The target is a NifU C-terminal domain protein from Actinomycetota, of a family associated with iron-sulfur cluster assembly. Its binding site is mostly helical, a greasy patch edged with charges, and the binder is a 76-residue minibinder.

Target sequence: MRTQVEETIEVIRPALQADGGDIILREVDETTGIVSVTLTGACGTCPASDQTLKAGIERIMRDRIDGITEVIAV

Starting binder: NHLRRRLRRRARRLLRMRRRRIDEFDRIHPAPQFQAFIRFLRNLVRVGMQSRNPEEMFGIVEALYGGLQELIAQAQ

Here is the predicted structure of the unmutated complex.
Amino acid sequence: MRTQVEETIEVIRPALQADGGDIILREVDETTGIVSVTLTGACGTCPASDQTLKAGIERIMRDRIDGITEVIAV
Amino acid sequence: NHLRRRLRRRARRLLRMRRRRIDEFDRIHPAPQFQAFIRFLRNLVRVGMQSRNPEEMFGIVEALYGGLQELIAQAQ
Repeated sequence: MRTQVEETIEVIRPALQADGGDIILREVDETTGIVSVTLTGACGTCPASDQTLKAGIERIMRDRIDGITEVIAV
Repeated sequence: NHLRRRLRRRARRLLRMRRRRIDEFDRIHPAPQFQAFIRFLRNLVRVGMQSRNPEEMFGIVEALYGGLQELIAQAQ
């Protein structure tokens, strides 16, 4: 699970970096399927944008990785 | 490997078609609250078209495109 999460992050990282952002993996709880990430690069970021981007990343991980339930921003 | 090259070309073509659909959605449904998602999705398409593995990127773009359509439907 953690390795697949790391691989997925590296696939999407360049797209976040194109907007001046980044993503940092903090924790993967393999029991609950909850992934904790930090989204950096506050260029133009607002609360609605953060929620929408979180939902997108969560959808990608759930689609690619069995057992993922939620991605949270910490 | 002719099969691998054909699959990569097909994936890049599909990414281009998806980019056009994303741009159309943005024009028709100007939703400021989704702009970060739309920018992220456009950037994924661009990265995927230049990628060694555009098939993987197309799969990711497809999942997000479905999510975008869902979010827009909720906003109506």

The binder's second and third helices lie against the target's I12, A15, L16, L53 and I60, with D19, R59 and R64 at the rim. All structures and binding effects here are computed, and none is measured. Each variant swaps binder residues in the parent, the best design so far.

## Variant 1

L44V+I60F+L64W alters side chains resting on the target's I12 and A15, I60 and R64, and G56 and I60, respectively. Computed binding goes down, and no reliable pose emerges. Two new rings may crowd the target's I60.

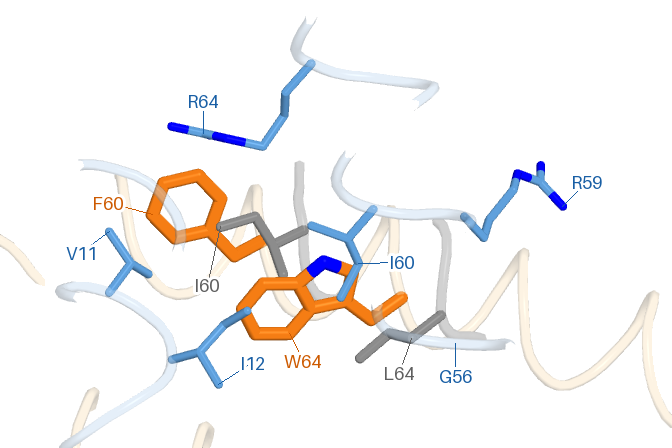
L64W and I60F near target G56, I60 and R64, with old side chains gray, new ones orange and target residues blue. Here and below, any dashes link polar atoms that lie close in one sampled model; some don't hold up in repeat predictions, and the text doesn't count them.

## Variant 2

In R39Y+F40A+E56P, R39 and E56 had salt bridges to the target's D19 and R64, while F40 touched its I12, A15, L16, L53 and I60. This is a far poorer predicted binder, with an uncertain pose. Lost charge pairs, an emptied patch and a proline in a helix could all contribute.

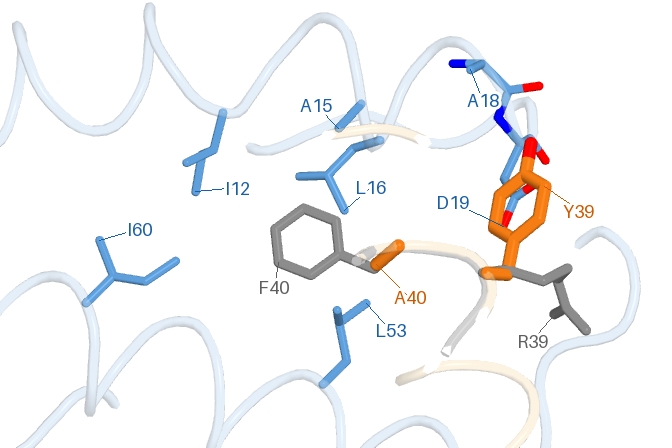
F40A and R39Y, overlaid on the parent's pose, near target L16, D19 and L53.

## Variant 3

A63W+L64M+G67Q changes L64, which lies on the target's G56 and I60, and two small residues grazing its R59. Computed binding goes down. The placement is unclear, but the third helix may lack room for the added bulk.

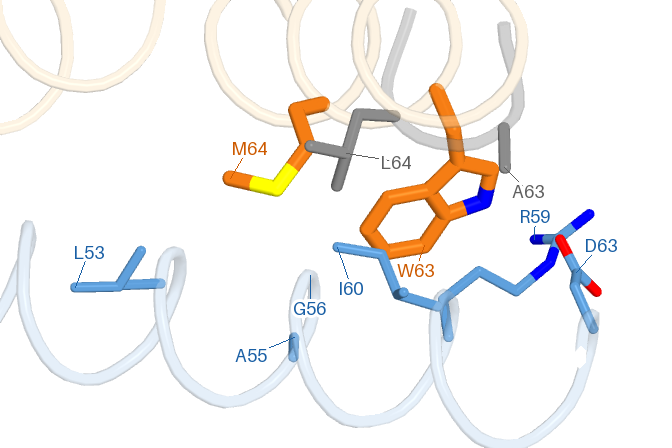
L64M and A63W beside target G56, R59 and I60.

## Variant 4

F34L+F37L+F40L trims three rings: F34 on the target's T52, F37 on its T52 and G56, and F40 on its greasy patch. Computed binding goes up, and this becomes the parent.

L37 now reaches the target's L53, and the binder's N43 gains a hydrogen bond to target D19, although L34 and L40 touch less than the rings did. The helix may seat better, but no single swap can take credit.

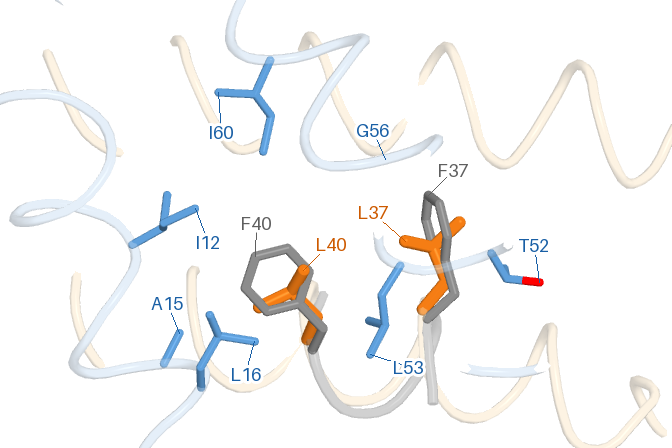
F40L and F37L facing target L16, T52 and L53.

## Variant 5

Next is L40F+E56R+G66S. L40 touches the target's A15, L16 and L53, E56 pairs with its R64, and G66 skims its R59. Computed binding holds about level, so the parent stays.

F40 adds the target's I12, I57 and I60, but R56 puts a positive charge beside target R64. Repulsion may offset better packing.

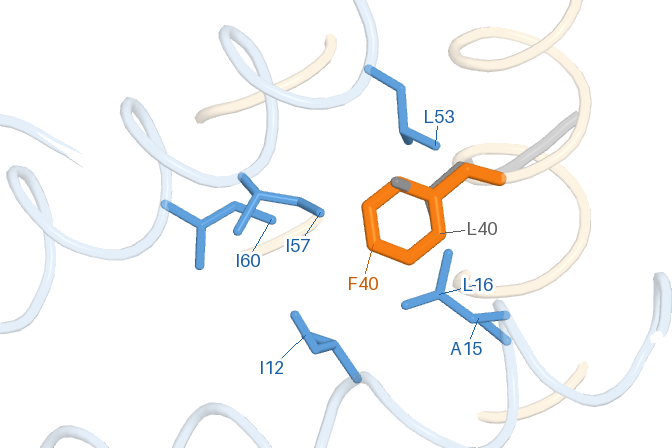
L40F among target I12, L16, L53 and I60.

## Variant 6

R21M+G66S combines a first-helix position lacking steady target contact with the glycine near the target's R59. Computed binding goes down sharply. Neither new side chain holds on to the target, and the contacts do not explain the drop.

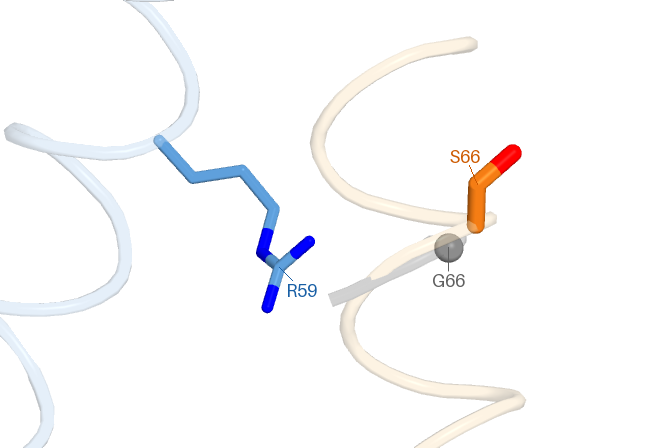
G66S with target R59.

## Variant 7

L40V+E56Q+A63G edits the leucine on the target's A15, L16 and L53, the partner of its R64, and an alanine against its D63. The result is a much poorer predicted binder. V40 misses target A15, the salt bridge disappears, and G63 only brushes the surface. Thinner packing and lost attraction probably add up.

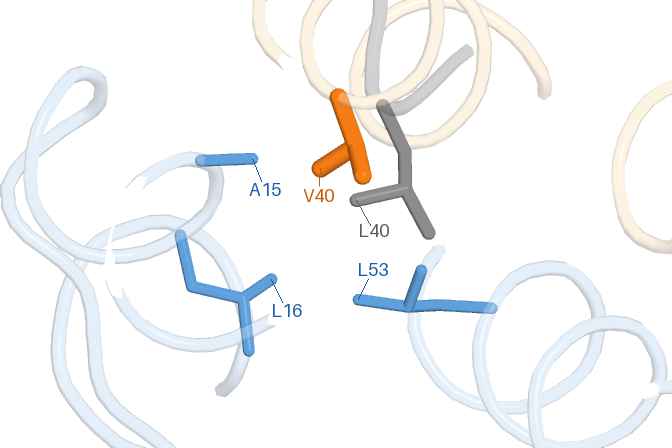
L40V opposite target A15, L16 and L53.

## Variant 8

Q33I+N43K replaces Q33, resting on the target's A48, and N43, which hydrogen-bonds to its A15 backbone and D19. Computed binding goes down steeply. K43 forms a salt bridge with target D19 but loses the backbone bond, suggesting that a charge pair cannot replace asparagine's fit.

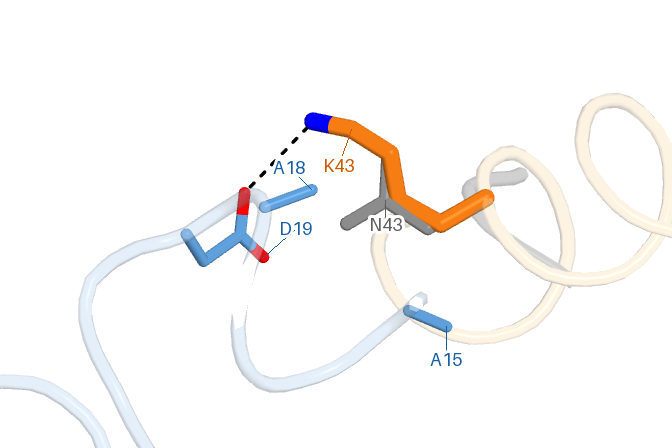
N43K beside target A15, A18 and D19.

## Variant 9

In V47W+I60A, the valine sat on the target's P14, and the isoleucine on its V11, I12, I60 and R64. The variant is a far poorer predicted binder. W47 finds no additional partner and A60 hardly reaches the target, so the likely cost is lost hydrophobic cover.

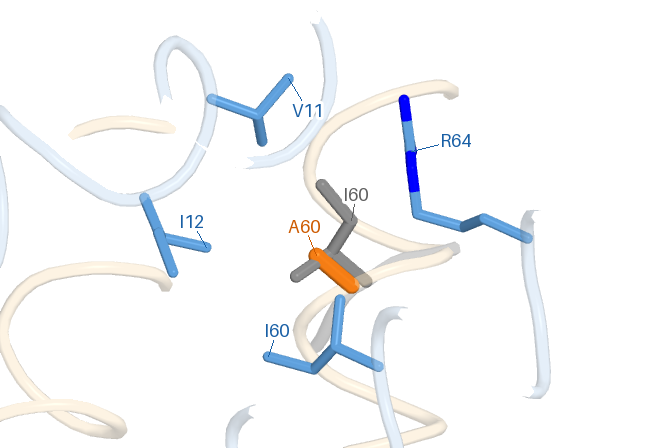
I60A facing target V11, I12, I60 and R64.

## Variant 10

N43M+I60M+G66Q revisits the asparagine bonded to the target's A15 and D19, the isoleucine on its V11, I12, I60 and R64, and the glycine near its R59. Computed binding goes down a long way. M43 makes neither hydrogen bond, M60 misses target I12, and the binder's L37 and L40 lose packing, suggesting a loosened interface.

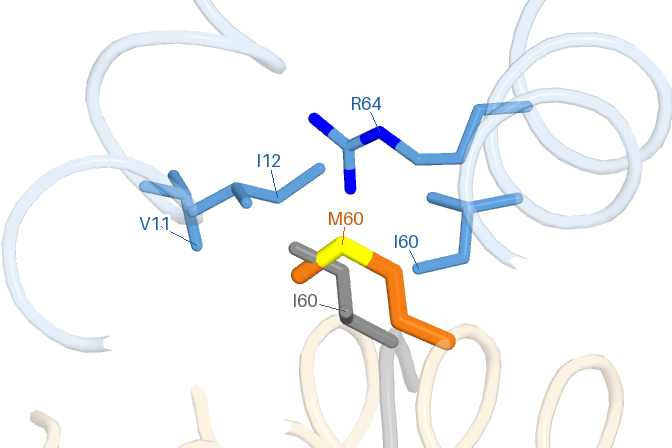
I60M against target V11, I12, I60 and R64.

## Variant 11

N43R+R46N+A63S changes that same asparagine, an arginine grazing the target's A18, and the alanine on its D63. It is a poorer predicted binder. R43 pairs with target D19 and S63 hydrogen-bonds to target D63, but the bond to the target's A15 backbone is gone. As with lysine, that loss may outweigh the salt bridge.

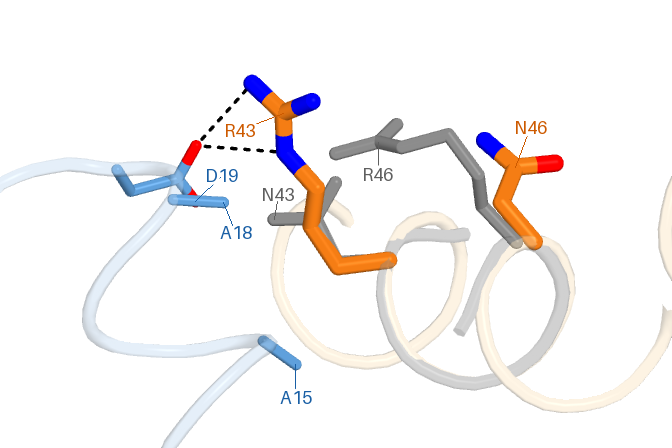
N43R and R46N near target A15, A18 and D19.

## Variant 12

L37A+L40E+E56D alters two leucines that together cover the target's A15, L16, T52 and L53, plus the partner of its R64. Computed binding goes down heavily, with no dependable pose. Burying glutamate against greasy side chains would be costly, since it must shed water.

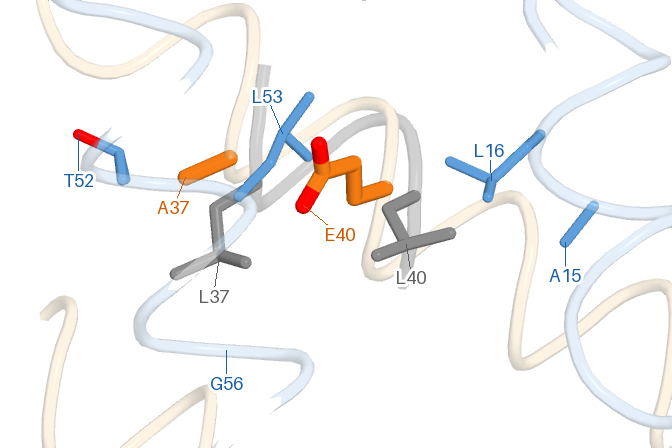
L40E and L37A, overlaid on the parent's pose, near target L16, T52 and L53.

## Variant 13

L37I+L44D+L64E swaps leucines lying on the target's T52 and L53, I12 and A15, and G56 and I60, respectively. This makes a much poorer predicted binder that cannot be placed confidently. Two acids facing nonpolar surface are the likeliest cause.

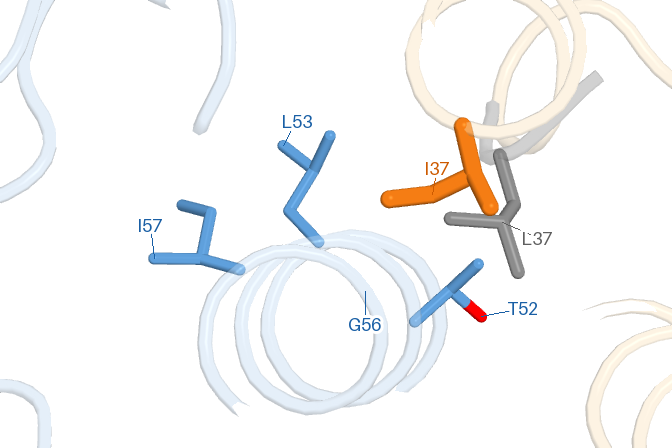
L37I near target T52, L53 and G56.

## Variant 14

With N43R+G67E+E70Q, the asparagine bonded to the target's A15 and D19 changes alongside G67, which grazes its R59, and E70, that arginine's salt-bridge partner. Computed binding goes down sharply and the pose is unresolved. Disturbing polar anchors on both helices may be responsible.

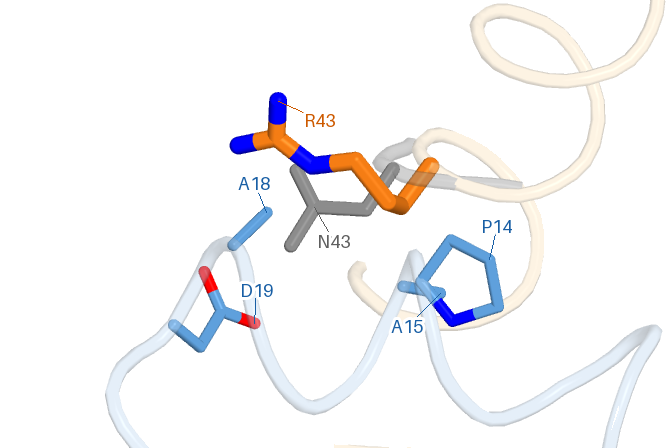
N43R near target A15, A18 and D19.

## Variant 15

L37W+L40Y puts aromatics where leucines touch the target's T52 and L53, and its A15, L16 and L53. Computed binding goes down. Both rings reach more residues, and Y40 hydrogen-bonds to the target's I12 backbone, but the binder's Q33 and A36 lose packing. The bulk may displace that end of the helix.

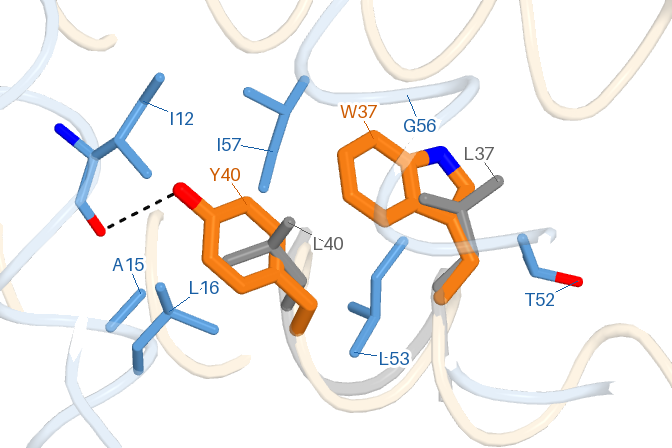
L40Y and L37W among target I12, L16, T52 and L53.

## Variant 16

L44R+G67P replaces the leucine on the target's I12 and A15 and a glycine skimming its R59. The pair gives a far poorer predicted binder with no trustworthy pose. Either a charge on the greasy patch or a proline disrupting the third helix could explain it.

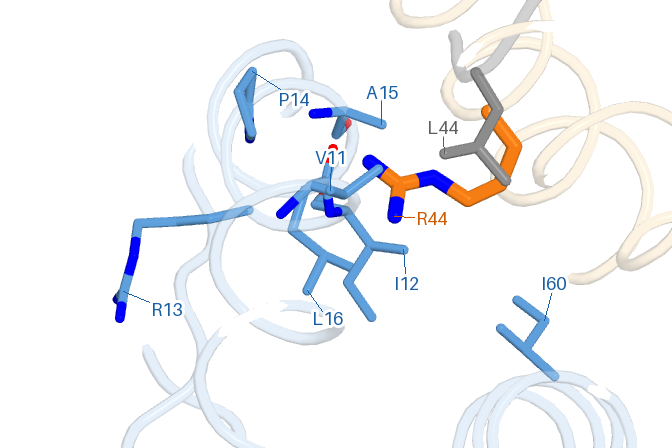
L44R, overlaid on the parent's pose, near target I12 and A15.

## Variant 17

L40F+G66S returns to the leucine on the target's A15, L16 and L53 and the glycine near its R59. Computed binding goes up substantially, making this the new parent.

The pose shifts. F40 adds the target's I12 and I60, while S66 nestles against its R59, I60 and D63 and hydrogen-bonds to D63. Fuller packing and this new bond plausibly work together, since G66S brought no gain alongside R21M. Variant 5 differs only by E56R, so that swap erases the benefit, even though E56 gives up its own salt bridge here.

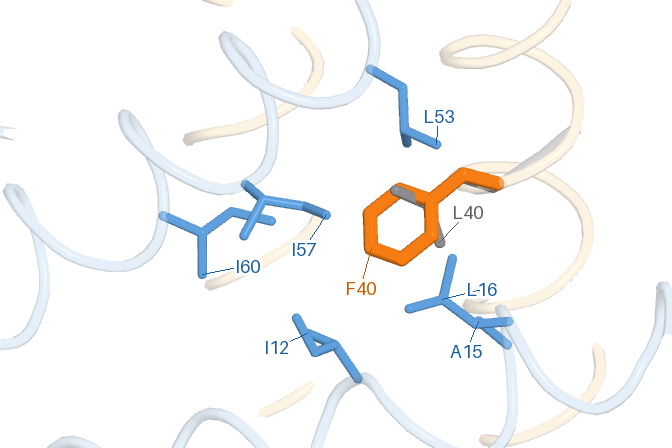
L40F amid target I12, A15, L16, L53 and I60.

## Variant 18

Q35E+F40L changes a glutamine brushing the target's S49 and the ring spanning its greasy patch. Computed binding goes down markedly. E35 hydrogen-bonds to target T45, but L40 lets go of the target's I12 and I60. That points to the ring's value in this parent, though Q35E may share the blame.

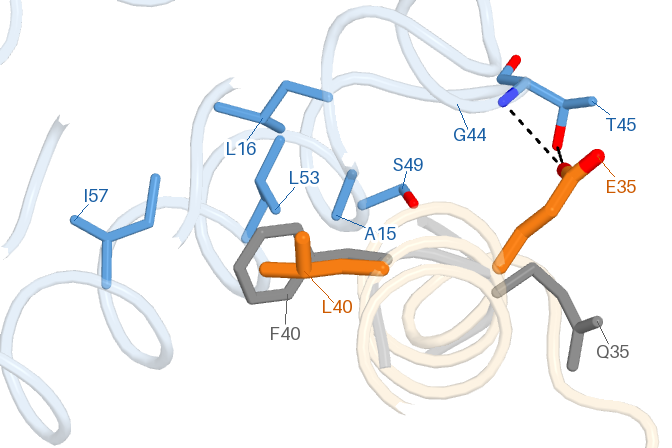
F40L and Q35E near target L16, T45, S49 and L53.

## Variant 19

In P32K+A36V+R39Y, the proline grazed the target's S49, the alanine sat against its S49 and L53, and the arginine paired with its D19. This is a much poorer predicted binder, and its pose is uncertain. Valine may crowd a tight spot, while tyrosine cannot supply the charge.

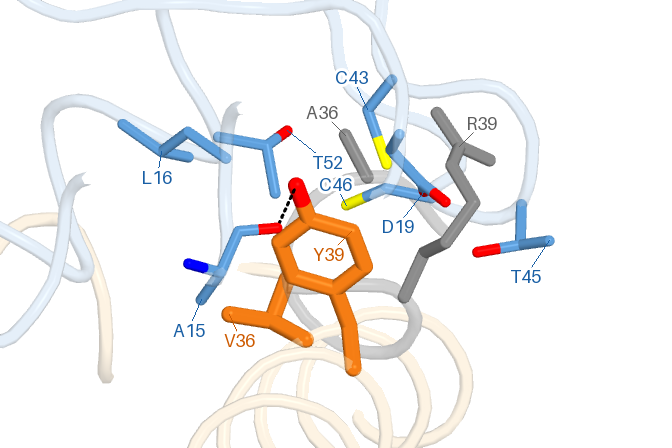
R39Y and A36V near target D19, C43 and T52.

## What the target wants

The best design is variant 17, which carries F34L+F37L+G66S relative to the start. It is a far better predicted binder, with a confidently modelled interface.

Final binder: NHLRRRLRRRARRLLRMRRRRIDEFDRIHPAPQLQALIRFLRNLVRVGMQSRNPEEMFGIVEALYSGLQELIAQAQ

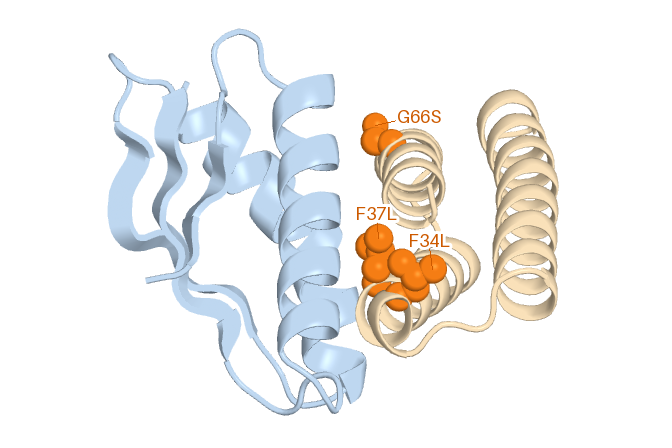
The final complex, with the target pale blue, the binder pale orange and side chains that differ from the start as orange spheres.

The predictions favor a hydrophobic center on the binder's second helix: phenylalanine at 40 across the target's I12, A15, L16, L53 and I60, flanked by leucines at 37 and 44, with a small alanine at 36 and valine at 47.

Around it, they favor well-fitted polar groups. The binder's N43 bonds to the target's A15 backbone and D19, and its R39 also pairs with D19. On the third helix, S66 bonds to target D63 and E70 pairs with target R59.

Most swaps came in groups, so individual preferences remain inferences. Still, the predictions argue against charges at binder positions 40, 44 and 64, arginine at 56, long replacements for N43, prolines in the third helix, and extra bulk that adds contacts at its neighbors' expense.